# Mutating a nanobody against an Acetobacter YraN family protein

The target, a YraN family protein from Acetobacter: MQRTSHLASRSERGRIAWQSGVNAESVAEQALLSHGWTILLRRARTPAGEIDLVALKDGRLSFIEVKKRQTHTLAVQSISERQRIRIMNGAELLLASHPQWDYDSVAFDVIVVDASNTARRIRDVFWQS

The starting nanobody: QVQLQESGGGLVQAGGSLRLSCAASGRTFTIMVTGWFRKAPGKEREFVAAIRKKGGSTYYADSVKGRFAFSRDNAKNTVYLQMNSLKPEDTAVYYCVASIFSSIPVEDEEIYKYWGQGTQVTVSS

Computed backbone of the complex, before any changes:
Amino acid sequence: MQRTSHLASRSERGRIAWQSGVNAESVAEQALLSHGWTILLRRARTPAGEIDLVALKDGRLSFIEVKKRQTHTLAVQSISERQRIRIMNGAELLLASHPQWDYDSVAFDVIVVDASNTARRIRDVFWQS
Amino acid sequence: QVQLQESGGGLVQAGGSLRLSCAASGRTFTIMVTGWFRKAPGKEREFVAAIRKKGGSTYYADSVKGRFAFSRDNAKNTVYLQMNSLKPEDTAVYYCVASIFSSIPVEDEEIYKYWGQGTQVTVSS
Repeated sequence: MQRTSHLASRSERGRIAWQSGVNAESVAEQALLSHGWTILLRRARTPAGEIDLVALKDGRLSFIEVKKRQTHTLAVQSISERQRIRIMNGAELLLASHPQWDYDSVAFDVIVVDASNTARRIRDVFWQS
Repeated sequence: QVQLQESGGGLVQAGGSLRLSCAASGRTFTIMVTGWFRKAPGKEREFVAAIRKKGGSTYYADSVKGRFAFSRDNAKNTVYLQMNSLKPEDTAVYYCVASIFSSIPVEDEEIYKYWGQGTQVTVSS
């Protein structure tokens, strides 16, 4: 996985990193694309909630939550039980409504985007809590 | 959604055998892991065995390894747990479970969204 300004305080460090036109989901998507993933859905709405990205590579279907953090140095973090339930239910609904998707494994991953807009994928997040 | 129905439980003498069945219906194509948990009176629910859809890898709790064998019949959307050399401590309600996620520590009951009603296994001395 390996990616300009609003106004006013052009050099304000924290705000520059989060300027309009660049957001964590876009960075995560570009990182996935650059590593050979196909993006199946973006901001997928379900009755159980919204899933940030659904992507496929080499038969691995991944439901992806994008998180923005100051750095990547955090230990792998668990997701909350509430968020886990939302993602499980949303994934089930999306799988059921897309029987044509060609996959042989299903995962939940987190992509962390730091203040420098560098993305890192944390695999298999459910079981690390 | 997915529904799981267990069968094959019953009463057996120690040293005997039983075969549990779990038939899946509904959107079974979403199932990536099928497994078994059991609940004995006065004990917490515990992992027994699991089988992954991809590759067919099987996993067993240490207490049953070598005595229980998991298999599946994809044409019938059914998995089987062959339980041999049964002991009184194997007495429990056995639950079939399923998950849509593939790369998981199969021992965690939290990852399984689908649960059967349970089938009683009683092993007498």

The site spans a target helix bearing M88, A91, E92 and L95, a strand running through S105 to F108, and nearby loops. The binder's CDR3 meets both helix and strand, with CDR1 and CDR2 alongside. Numbering is sequential along each chain and follows no antibody scheme. All structures and binding changes here are computed, not measured at the bench.

Each variant is made from the parent, the best design so far, and compared with it.

## K54→N and I100→Y

Introducing K54→N and I100→Y sharply decreases predicted affinity. In the parent, K54 in CDR2 forms a salt bridge with target D104, while I100 in CDR3 rests against target A91, E92 and L95. The variant cannot be placed reliably. Either the lost charge or a bulky phenol against the helix could be responsible.

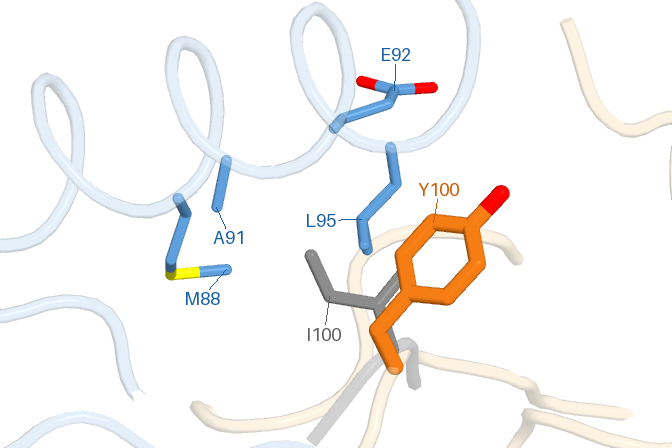
Binder I100→Y on the parent's pose, with the old side chain gray, the new one orange, and target M88, A91, E92 and L95 blue. Throughout, dashed lines are the polar contacts of just the one model drawn; some don't hold up in repeat predictions, and the text doesn't count them.

## S57→R

If the binder takes on S57→R, its engagement is expected to be impaired. Neither side chain at this CDR2 position holds a target contact. Elsewhere, binder S103 gains a hydrogen bond to target D124, but binder M32, P105 and K113 lose packing against target S105, W127 and E92, respectively, suggesting an indirect cost.

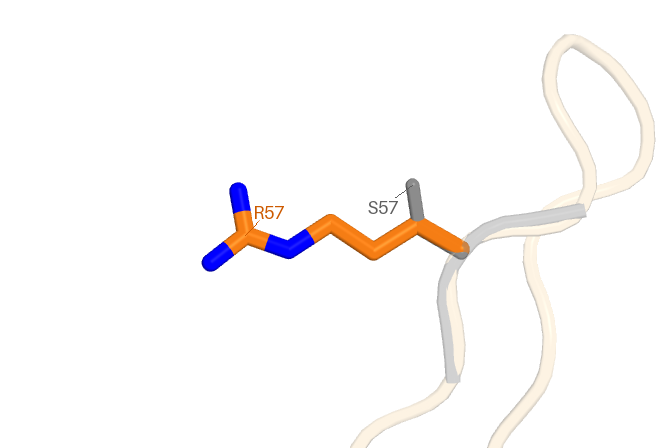
Binder S57→R, with the parent laid onto the variant's pose and no target residue near enough to draw.

## F101→M and S102→T

The model estimates that F101→M with S102→T greatly diminishes binding. In the parent's CDR3, F101 nestles among target M88, V106, A107, F108 and F126, while S102 hydrogen-bonds backbone to backbone with target V106. No dependable complex emerges for the variant. Methionine may fill the ring's space poorly, or branched threonine may disturb the backbone pairing.

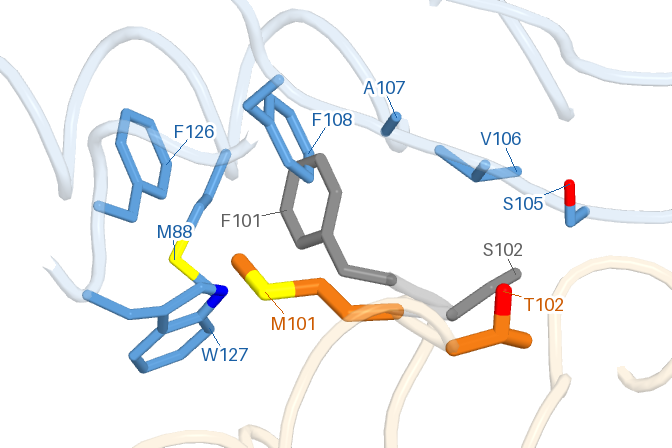
Binder F101→M and S102→T with target M88, S105 to F108, F126 and W127.

## Y114→F

According to the prediction, the Y114→F variant binds far worse than the parent. Y114 in CDR3 lies against target E92 and hydrogen-bonds to it. Phenylalanine lacks only the hydroxyl, yet the binder's placement becomes uncertain, which suggests that this bond matters.

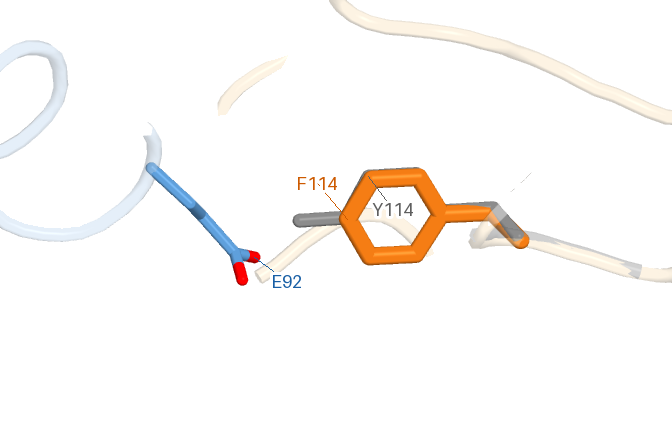
Binder Y114→F on the parent's pose, beside target E92.

## F29→K

Judged against the parent, F29→K confers improved predicted binding. In CDR1, phenylalanine leans on target P99, whereas lysine hydrogen-bonds to the backbone of target P99 and W101 and lies along Y103. Binder R27 also gains a bond to the backbone of target A96. The loop's carbonyls probably suit an amine better than a ring. This variant becomes the parent.

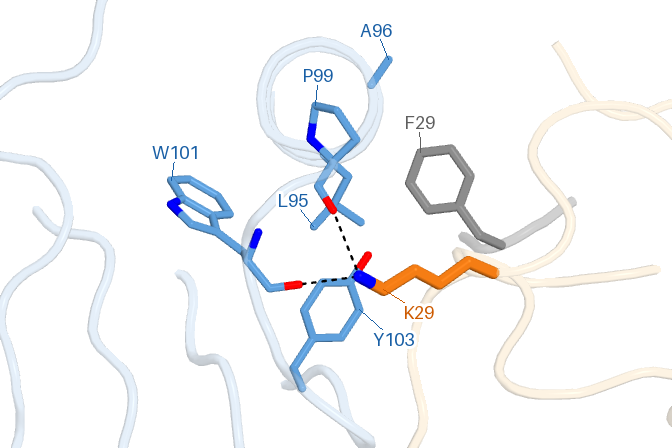
Binder F29→K with target L95, A96, P99, W101 and Y103.

## E109→P

In the presence of E109→P, modelled binding appears enhanced. Neither residue at this CDR3 position steadily touches the target, and binder R27 loses its new hydrogen bond, so the contacts do not explain the gain. Proline may stiffen the loop, and it is carried forward.

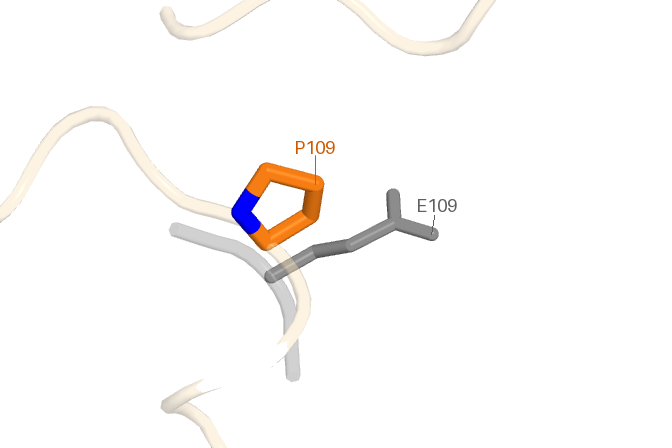
Binder E109→P, with no target residue within drawing range.

## E110→S

Introducing E110→S leaves predicted affinity about unchanged. In the parent, this CDR3 glutamate sits near the similarly charged target E81. Serine should relieve any repulsion but makes no lasting contact of its own, and the parent stays.

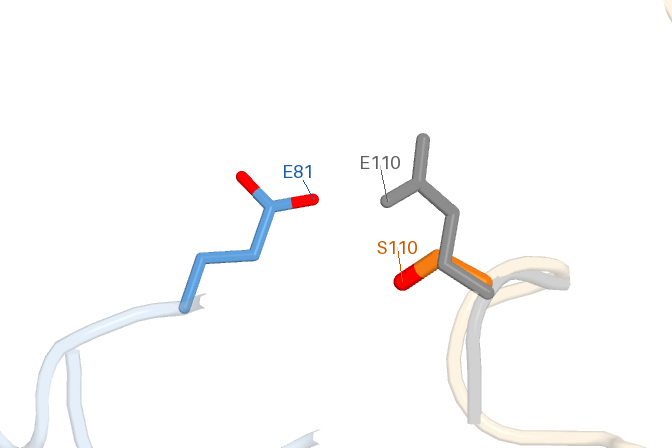
Binder E110→S near target E81.

## P105→V

With P105→V, engagement is expected to be preserved. Both residues at this CDR3 position rest against target W127, so a small nonpolar side chain seems sufficient. Binder Y114 recovers packing against target E92, but the mutation is not kept.

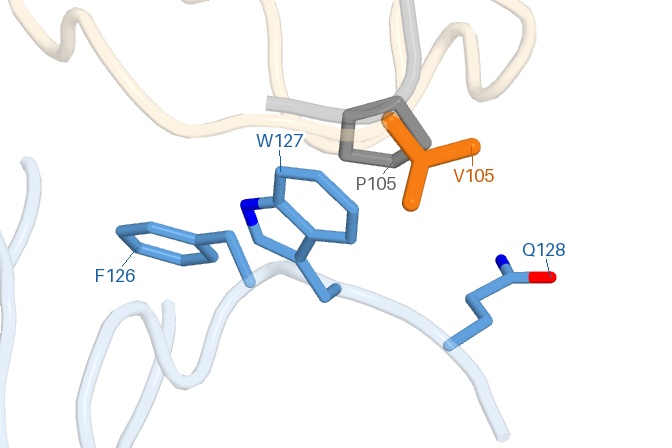
Binder P105→V with target F126, W127 and Q128.

## I100→F and I111→M

The model estimates that I100→F with I111→M, both in CDR3, boosts binding. Phenylalanine keeps isoleucine's helix contacts and adds target M88. Where I111 only grazes target M88, methionine reaches target R84 and F126, and binder Y114 settles against target E92. Fuller packing may explain the gain, though neither mutation can be credited alone. Both enter the parent.

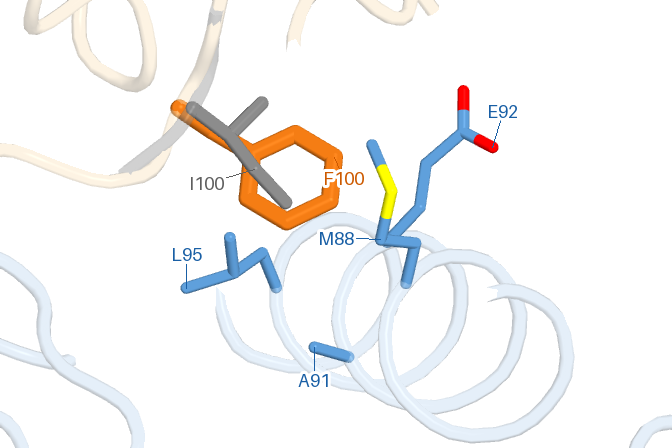
Binder I100→F with target M88, A91, E92 and L95.

## S57→R, revisited

The S57→R variant is predicted to bind much like the current parent. Again, neither serine nor arginine engages the target. The earlier penalty does not recur, for reasons the contacts leave open, and serine stays.

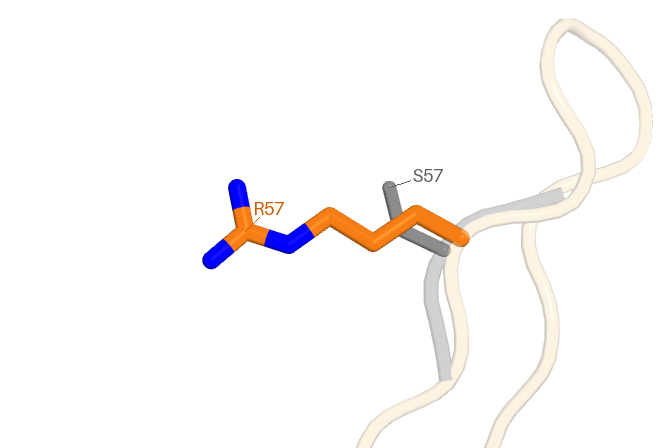
Binder S57→R, with no target residue close enough to show.

## E110→S, revisited

Judged against this parent, E110→S confers essentially no change in computed binding. It trades an acid near target E81 for a serine that just brushes target R84 and M88, probably too lightly to matter. Glutamate stays.

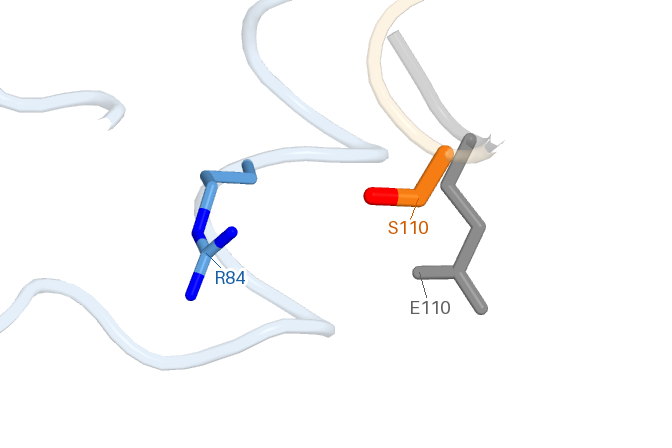
Binder E110→S beside target R84.

## F101→Y and Y114→R

With F101→Y and Y114→R present, modelled binding appears greatly diminished, and no trustworthy arrangement is found. Tyrosine would bring a hydroxyl into the nonpolar patch around target V106 and F108. Arginine complements target E92 in charge but may not reproduce the packing and hydrogen bond of binder Y114. The effects cannot be separated.

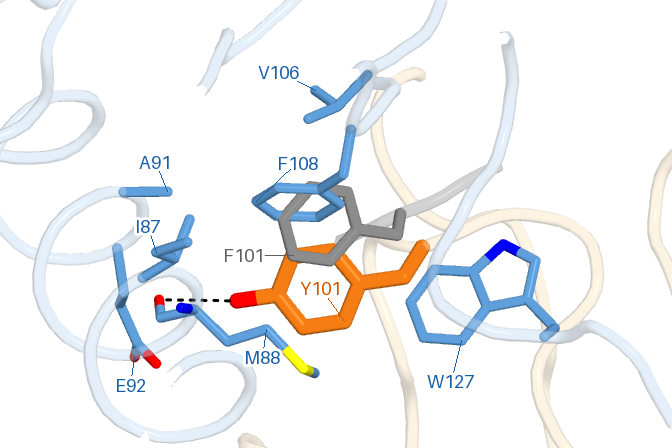
Binder F101→Y with target I87, M88, A91, E92, V106, F108 and W127.

## S103→G

Introducing S103→G leaves predicted affinity much as it was. This CDR3 serine rests on target D124, while glycine only skims target V106 and D124. The side chain seems to contribute little, and the parent is retained.

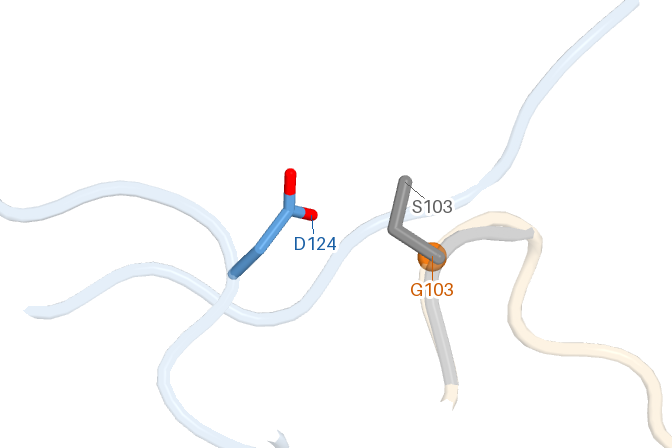
Binder S103→G next to target D124.

## S103→P and Y114→H

If the binder takes on S103→P and Y114→H, engagement is predicted to suffer. Histidine keeps tyrosine's hydrogen bond and packing with target E92, while proline leaves target D124 and only grazes S105 and W127. Binder S102 loses packing with target S105 and a hydrogen bond to the V106 backbone, and binder M32 also parts from V106. New contacts form with target A96 and W127. Proline may distort the segment against the strand, but histidine could share the blame.

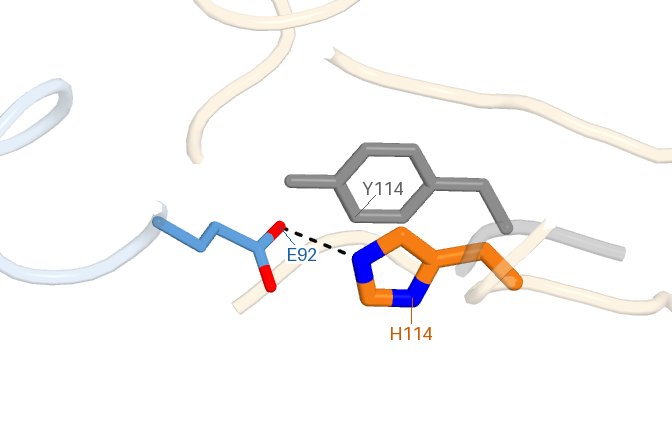
Binder Y114→H with target E92.

## F101→K

The model estimates that F101→K severely diminishes binding. The parent's ring sits among target M88, V106, A107, F108 and F126, and the lysine variant finds no convincing position. Burying a charge among these hydrophobic residues is probably too costly.

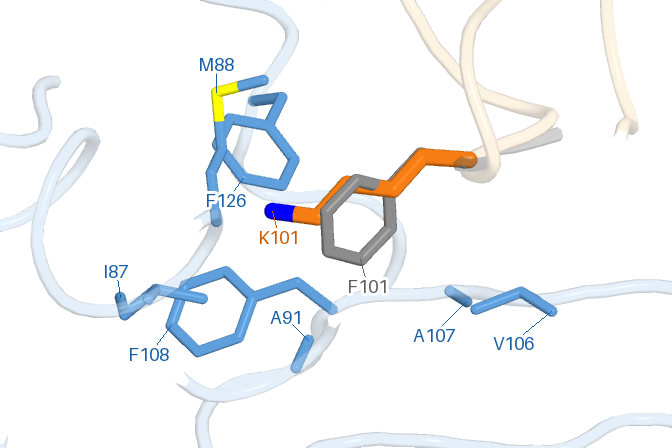
Binder F101→K on the parent's pose, with target I87, M88, A91, V106 to F108 and F126.

## S99→G and F100→I

According to the prediction, the variant with S99→G and F100→I binds better than the parent. CDR3 position 99 has no stable target contact before or after. The restored isoleucine gives up target M88 but keeps A91, E92 and L95, and binder F101 now reaches target F63. Glycine may let the loop seat more deeply, though its effect is not isolated. Both mutations are kept.

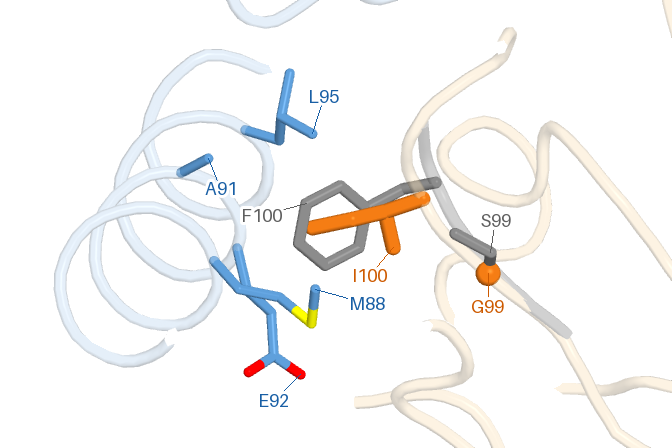
Binder F100→I and S99→G with target M88, A91, E92 and L95.

## The resulting design: F29→K, S99→G, E109→P and I111→M

The best design overall, predicted to bind far better than the start: QVQLQESGGGLVQAGGSLRLSCAASGRTKTIMVTGWFRKAPGKEREFVAAIRKKGGSTYYADSVKGRFAFSRDNAKNTVYLQMNSLKPEDTAVYYCVAGIFSSIPVEDPEMYKYWGQGTQVTVSS

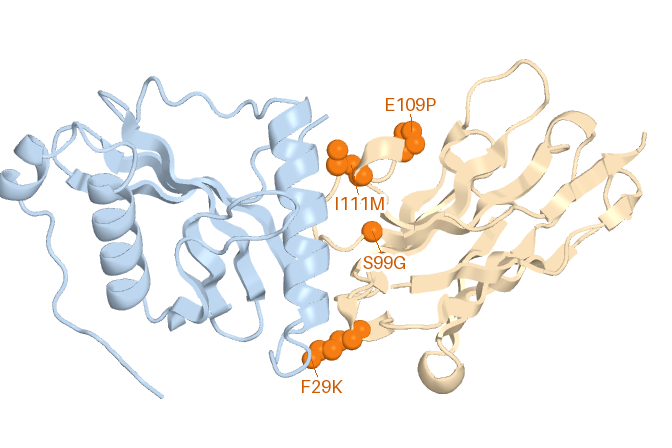
The final complex, with the target pale blue, the binder pale orange and side chains that differ from the start as orange spheres.

## What this target wants

The predictions favor a hydrophobic center in CDR3. Binder F101 occupies the patch between the target's helix and strand, and every variant replacing it fares far worse, although only lysine is tested alone. Beside it, position 100 accommodates isoleucine or phenylalanine against the helix, and M111 adds packing against target R84.

Around that center, the models favor well-placed polar groups: binder S102 paired with the backbone of target V106, a hydrogen-bonding tyrosine at 114 facing target E92, and lysine at 29 for the backbone of target P99 and W101. Binder K54 and K113 keep salt bridges to target D104 and E92. Loop shape may count too, given proline at binder 109 and possibly glycine at 99.

The predictions argue against a positive charge at binder 101 and against removing the hydrogen-bonding group at 114. Less certainly, because these occur only in paired mutations, they disfavor tyrosine at 100 or 101, losing the lysine at 54, and proline at 103 next to the strand pairing.